User: The surface this binder covers is a patch of strands, loops and a little helix on a YopX protein domain-containing protein from Bacteroidaceae.

Target sequence: MNEDELFHELFHVPLKIFRIYHAGDYERENLVLIAGEECYLSDYVLFQMVYGEDSLPDYARSHFLTFDEIPLSPGERVRIYTCRGEDHEEIGVTTGKHYHVLYWNLDAPIWSECDNEVKIQQVGDGYSKCFNPSGE

Starting binder, a 67-residue minibinder: MSERIRQSRIKLLEIGQFVQSGAASRQLVRLIRKVQKGTATEADLDEVDALHDRVMEQDRERRAAAQ

Backbone model:
């Protein structure tokens, strides 16, 4: 298996983190996910992990998000606002891409002020994490 | 209940850092969803406590065996 095949296999994730926009602006900050293949959004859980001093997780300031059963096709996007709102769909003006617009309904921005990490975990399947098993 | 829910959220976040597959992963996401939706019962929170205890004990045993 060459490096390109190994890289593809290790990073073959049906749902990918694309970008965070407007970090720190409570009403505008959002995370965009893109589907790489047919999937259901409900098969994933999203973690926003905050790390404190000493680089340990700060669970009191960290967040999780689960999703309703939303079918996604390749290229479809999910835009997740931190703020409060009602979920809906729209078409991106510049991109022409279909977006599922979701709201985390939190009370403050989460992306700008701390060391933090976004993680997407697929429910029930864990094969892609095995190649680093000696984690300490 | 409100404090217990806050502590359960912390436990679920911690569990999520160790559990990646199988029945425990499905249990984790089901419980996260109930907490997120505000529909978790006392029995659900007992289940969070039990899962947390089990996962932390398994992690301690795995680390001990690797030393």

How do they meet?

Advisor: The binder's first helix lies against target Phe47, Tyr59 and Phe64. Its second helix reaches target Val45, Val123 and the stretch from Phe64 to Asp68. All the structures and binding outcomes here are computed predictions, not measurements. Each candidate carries an edit to the binder and is compared with the baseline, the best design so far.

User: In the first helix, Gln17 touches target Met49 and Tyr59 and hydrogen bonds to target Lys119. What does Gln17 to Met do?

Advisor: It is predicted to impair binding. Methionine keeps the contacts with Met49 and Tyr59 but loses the bond to Lys119, which suggests that glutamine's polar tip matters.

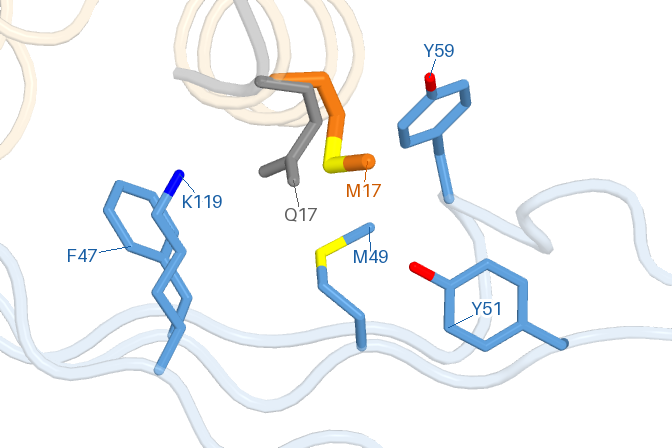
Gln17 to Met near target Met49, Tyr59 and Lys119, with the old side chain gray, the new one orange and target residues blue. These views use one predicted model apiece and draw its polar contacts as dashes; the description keeps to bonds found in a majority of the models.

User: Arg33, in the second helix, forms a salt bridge with target Asp68 and a hydrogen bond to the backbone of target Phe67. What about Arg33 to Gly?

Advisor: The edit is predicted to be neutral. Glycine loses both interactions and only grazes target Thr66. They may be worth little overall, as is common for polar contacts that compete with water.

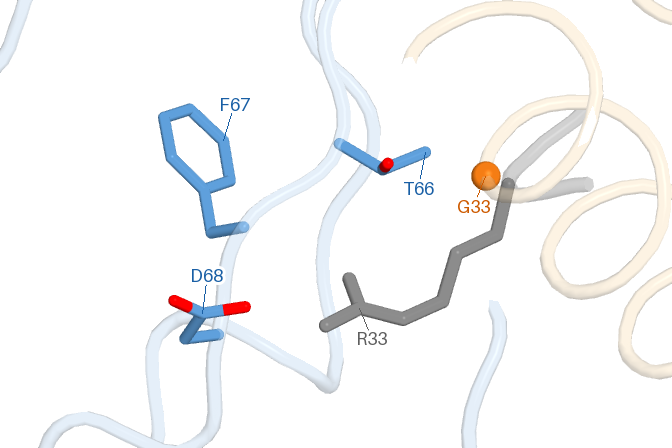
Arg33 to Gly beside target Thr66, Phe67 and Asp68.

User: Arg63, in the third helix, has no stable contact with the target. How does Arg63 to Gln fare?

Advisor: It is predicted to be harmless, with no real gain. Glutamine makes no lasting contact either, so the position seems to lie outside the interface.

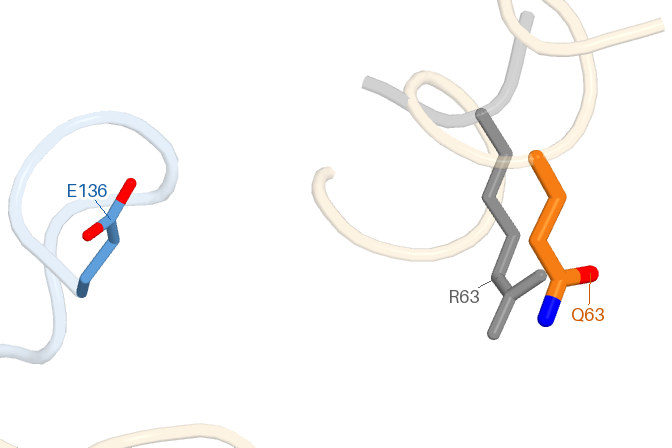
Arg63 to Gln, shown with target Glu136.

User: Gly16, in the first helix, lightly brushes target Phe47 and Gln121. What happens with Gly16 to Leu?

Advisor: This candidate is a far poorer predicted binder, and it cannot be placed reliably on the target. Glycine probably lets the helix approach closely, leaving no room for a leucine side chain.

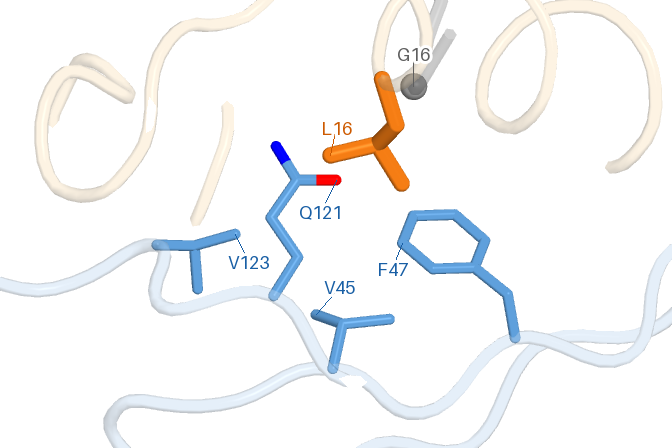
Gly16 to Leu among target Val45, Phe47, Gln121 and Val123.

User: Leu12 rests against target Phe64. And Leu12 to Ile?

Advisor: That is predicted to be deleterious. Isoleucine still touches Phe64, so the contacts alone do not explain it. Branching next to the backbone may suit the helix or the aromatic ring less well.

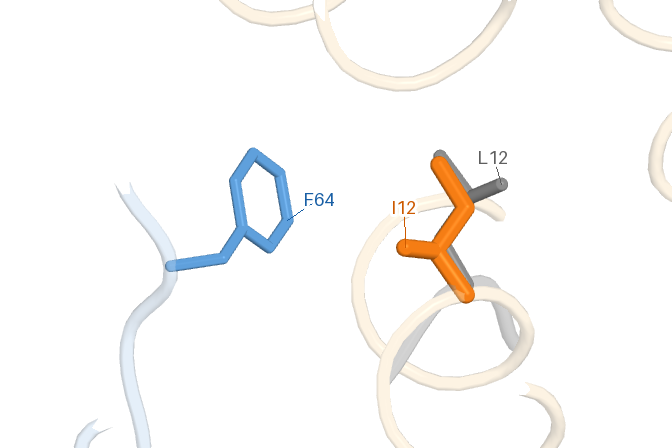
Leu12 to Ile next to target Phe64.

User: Arg9 also lies against target Phe64, and it hydrogen bonds to the backbone of target Ala60 and Ser62. What comes of Arg9 to Thr?

Advisor: The edit is predicted to be very damaging. Threonine retains the Phe64 contact but neither hydrogen bond. It is probably too short to reach the backbone carbonyls available to arginine.

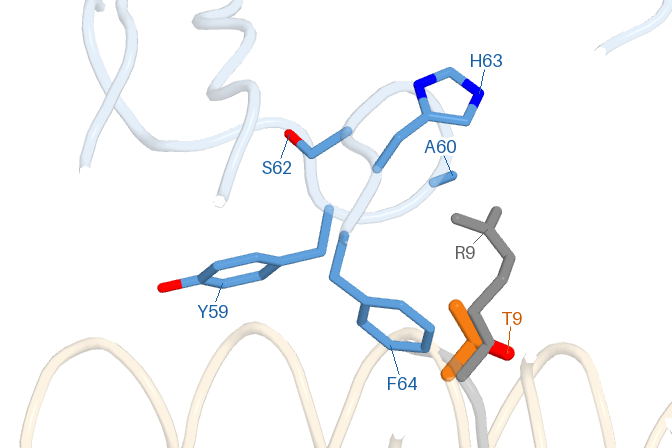
Arg9 to Thr near target Ala60, Ser62 and Phe64.

User: Leu13 sits among target Phe47, Tyr59, Ser62, His63 and Phe64. What is the effect of Leu13 to Arg?

Advisor: It is predicted to impair binding severely, and no dependable arrangement of the complex emerges. Leucine occupies a largely aromatic pocket, where a long, charged side chain would likely be costly to bury.

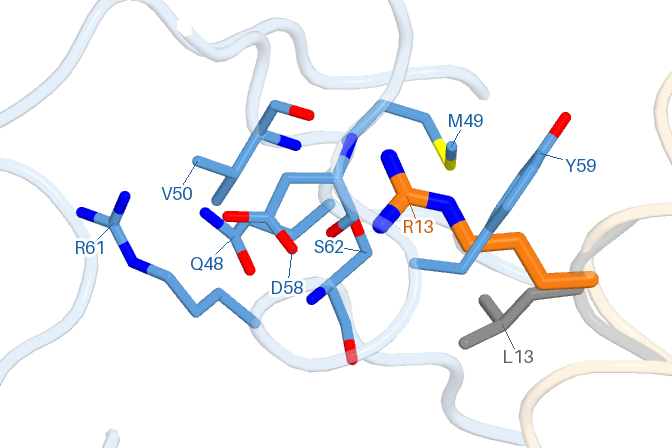
Leu13 to Arg, laid onto the earlier design's pose, near target Met49, Tyr59 and Ser62.

User: Ser21, in the loop after the first helix, skims target Gly124, Asp125 and Gly126. How about Ser21 to Gly?

Advisor: Predicted binding is about the same. Only a faint contact with Gly124 remains, so the serine side chain seems to contribute little.

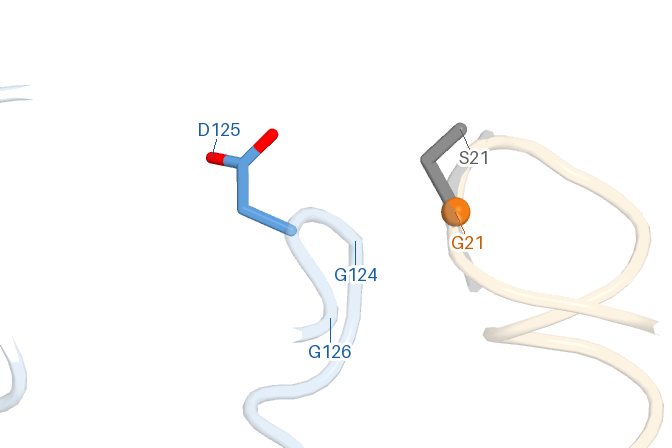
Ser21 to Gly beside target Gly124, Asp125 and Gly126.

User: The baseline still has Arg33, bonded to target Asp68 and the Phe67 backbone. What does Arg33 to Gln give?

Advisor: It is predicted to be tolerated, without an advantage. Glutamine leans against target Thr66 instead. As with glycine, the salt bridge appears dispensable.

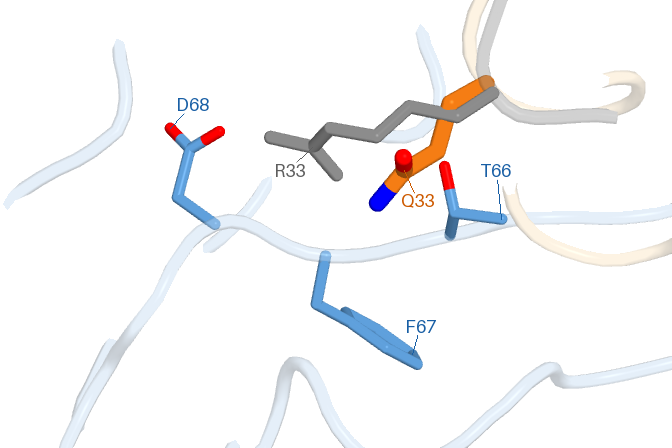
Arg33 to Gln with target Thr66, Phe67 and Asp68.

User: Ile10, in the first helix, contacts target Tyr59 and Ala60. What about Ile10 to Gln?

Advisor: This is a poorer predicted binder. The new glutamine touches Tyr59 but not Ala60, and binder Gln17 loses its own contact with Tyr59. A nonpolar side chain probably covers this small target helix better and helps seat its neighbors.

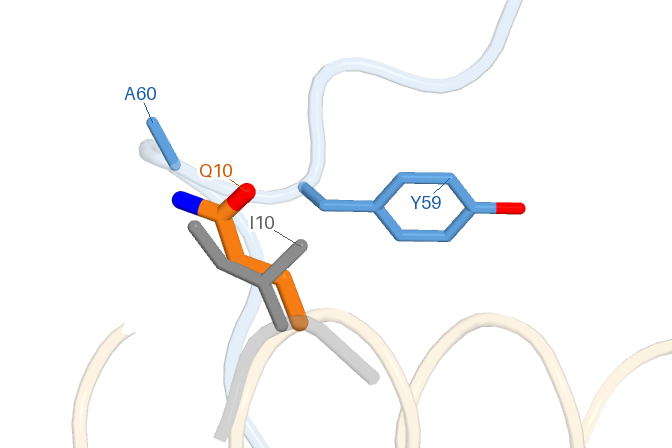
Ile10 to Gln against target Tyr59 and Ala60.

User: Back to Arg9, which touches target Phe64 and bonds to the backbone of target Ala60 and Ser62. How does Arg9 to Tyr do?

Advisor: It is predicted to be highly deleterious, and the binder's placement becomes uncertain. Since both a small side chain and a large aromatic one fare badly, the site seems to favor arginine's flexible reach and hydrogen bond donors.

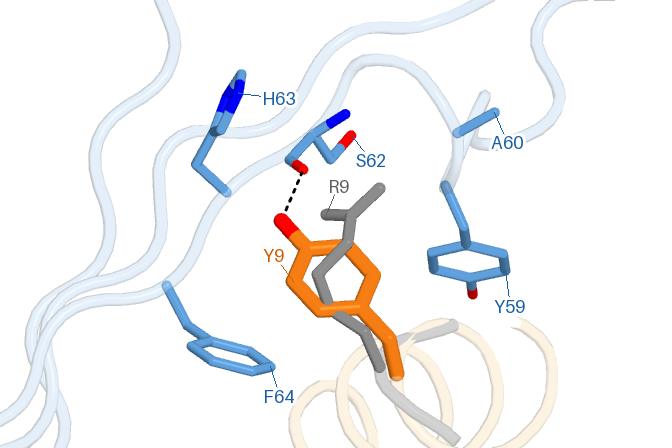
Arg9 to Tyr near target Ala60, Ser62 and Phe64.

User: And Arg33 to Tyr, replacing the partner of target Asp68 and the Phe67 backbone?

Advisor: That one is predicted to be neutral. Tyrosine makes a hydrogen bond to Asp68. Glycine, glutamine and tyrosine all roughly match arginine, so this position appears to care little about size or charge.

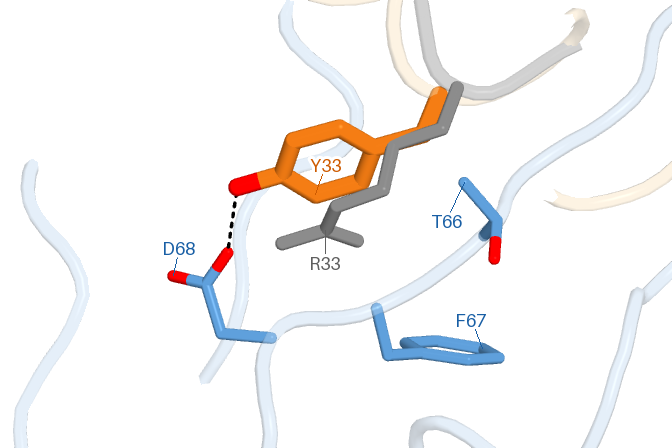
Arg33 to Tyr alongside target Thr66, Phe67 and Asp68.

User: Val29, in the second helix, lies against target Val45 and Val123. What does Val29 to Ala do?

Advisor: It is predicted to improve binding, and this candidate becomes the baseline. Alanine keeps the Val123 contact and gives up Val45, so the contacts do not account for the gain. Alanine favors helices more than valine does, and its smaller size may let the helix settle more comfortably.

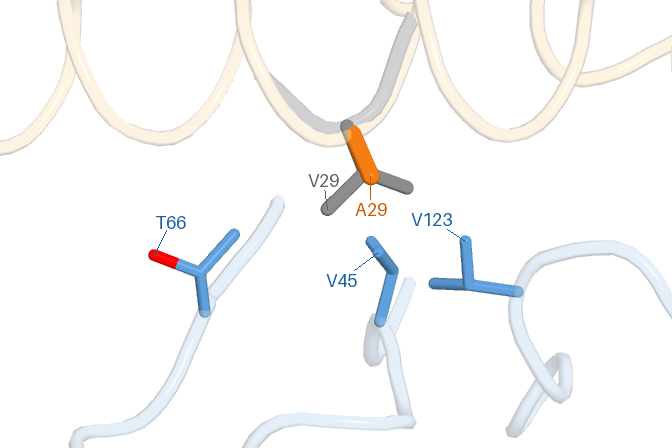
Val29 to Ala near target Val45, Thr66 and Val123.

User: With Ala29 in place, Gln17 still touches target Met49 and Tyr59 and bonds to target Lys119. What does Gln17 to Met do on this baseline?

Advisor: Here it is predicted to be very harmful, more so than before, and the complex has no trustworthy placement. Methionine's inability to replace the Lys119 bond is again a plausible cause, though it does not explain the larger penalty.

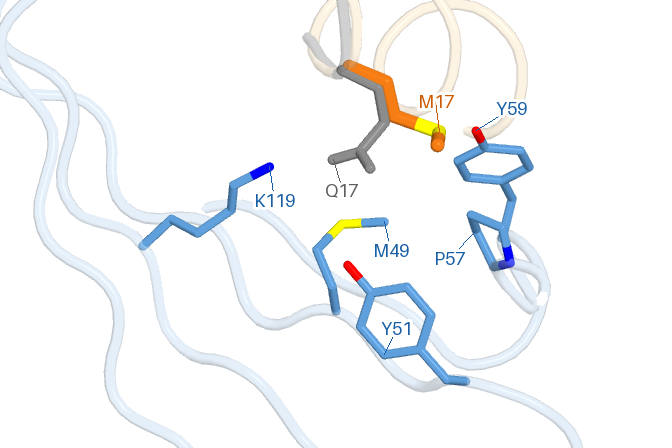
Gln17 to Met, laid onto the earlier design's pose, near target Met49, Tyr59 and Lys119.

User: Glu14, in the first helix, lies against target Tyr59. How does Glu14 to Ile turn out?

Advisor: The candidate is a much poorer predicted binder. The binder shifts, and isoleucine has no consistent target contact. Elsewhere, binder Ser25 loses a hydrogen bond to the backbone of target Gly124, and binder Arg26 loses touch with target Val123. Glutamate may help set the orientation of the whole binder.

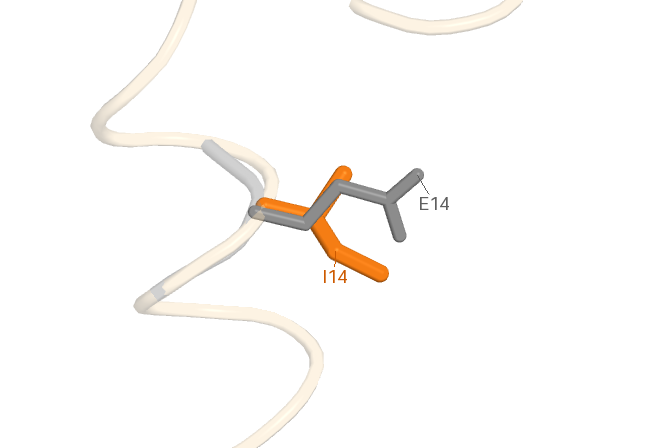
Glu14 to Ile, with the old binder laid onto the new pose and no target residue close enough to be drawn.

User: What about Glu14 to Asn, at that same contact with target Tyr59?

Advisor: It is predicted to be severely damaging, with no clear way for the binder to sit. Isoleucine and asparagine both lack glutamate's length and negative charge, and both are less suited to a helix. Any of these could matter, and the Tyr59 contact alone does not say which.

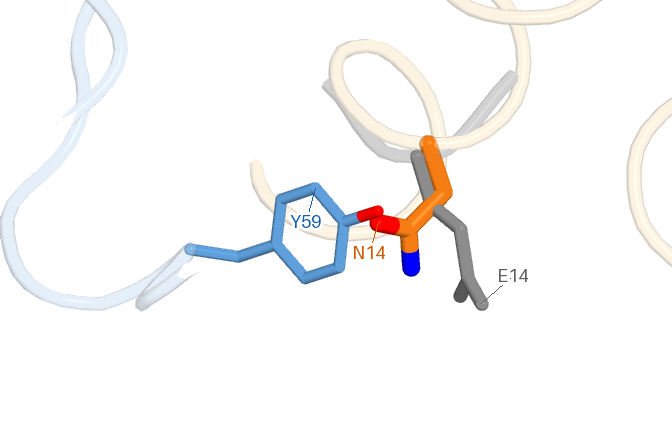
Glu14 to Asn, laid onto the earlier design's pose, beside target Tyr59.

User: Take Gln17 again, with its contacts to target Met49 and Tyr59 and its bond to target Lys119. What happens with Gln17 to Phe?

Advisor: The edit is predicted to be harmful. The ring touches target Pro57 and Tyr59, but the Met49 contact and the Lys119 bond are gone. Together with the methionine candidates, this suggests that nonpolar contact does not make up for that hydrogen bond.

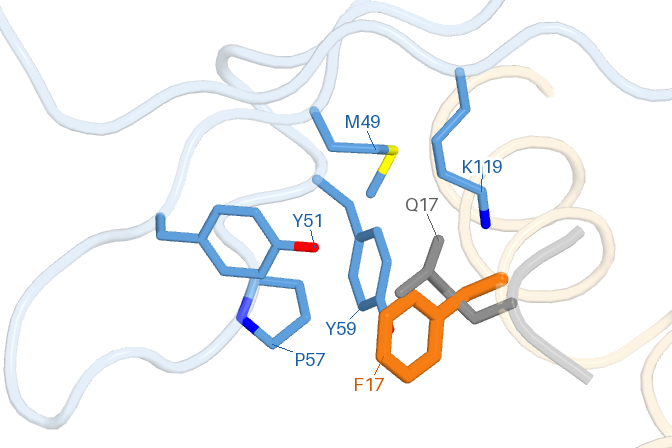
Gln17 to Phe among target Met49, Pro57, Tyr59 and Lys119.

User: Ile32, in the second helix, meets target Phe47, Phe64 and Thr66. What about Ile32 to Met?

Advisor: It is predicted to be beneficial, and it is carried forward. Methionine keeps those contacts and also reaches target Val45, which position 29 no longer touches. Binder Arg33 trades its bond to the Phe67 backbone for bonds to the side chain and backbone of target Thr66, while resting against Phe67. The longer, flexible methionine probably fills this hydrophobic patch better.

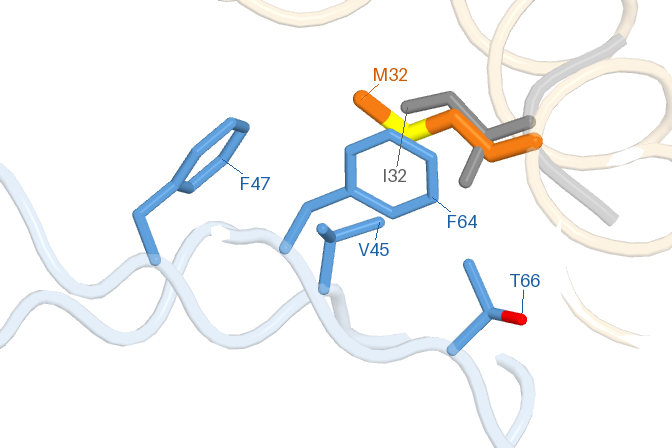
Ile32 to Met among target Val45, Phe47, Phe64 and Thr66.

User: Which design is best overall?

Advisor: The one combining Val29 to Ala and Ile32 to Met. It is a far better predicted binder than the start, and its interface is modelled with confidence.

Final binder: MSERIRQSRIKLLEIGQFVQSGAASRQLARLMRKVQKGTATEADLDEVDALHDRVMEQDRERRAAAQ

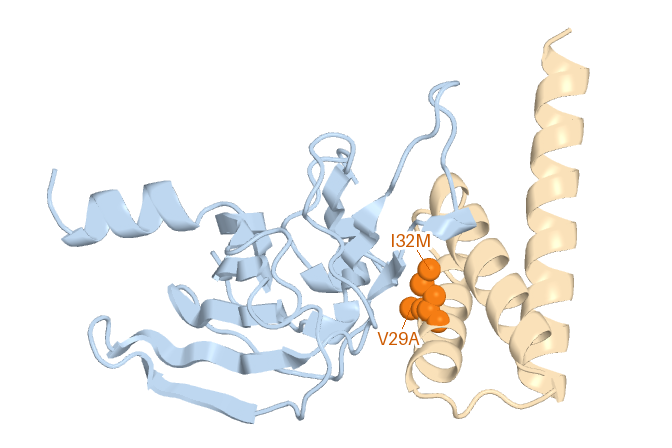
The whole final complex, with the target pale blue, the binder pale orange and the side chains that differ from the start as orange spheres.

User: So what does this target want from a binder?

Advisor: The predictions favor hydrophobic cover over target Phe47, Tyr59 and Phe64, supplied by binder Ile10, Leu12, Leu13 and Met32, with the methionine extending to target Val45. They favor small residues at two binder positions, glycine at 16 and alanine at 29.

Around that core, they favor binder Gln17 for its bond to target Lys119, Glu14 beside target Tyr59, and Arg9 against target Phe64. Arg9's bonds to the target backbone are absent from the final model, so the reason for that preference is uncertain. Binder Val19, Ser25 and Gln36 hydrogen bond to target Gln121, Gly124 and Thr66, respectively, but their importance is untested. Binder positions 21, 33 and 63 accept the edits tried.

The predictions argue most strongly against bulk at binder position 16, a positive charge at 13, and the replacements tried for Arg9 and Glu14. They also disfavor a nonpolar residue at 17, a polar one at 10 and isoleucine at 12.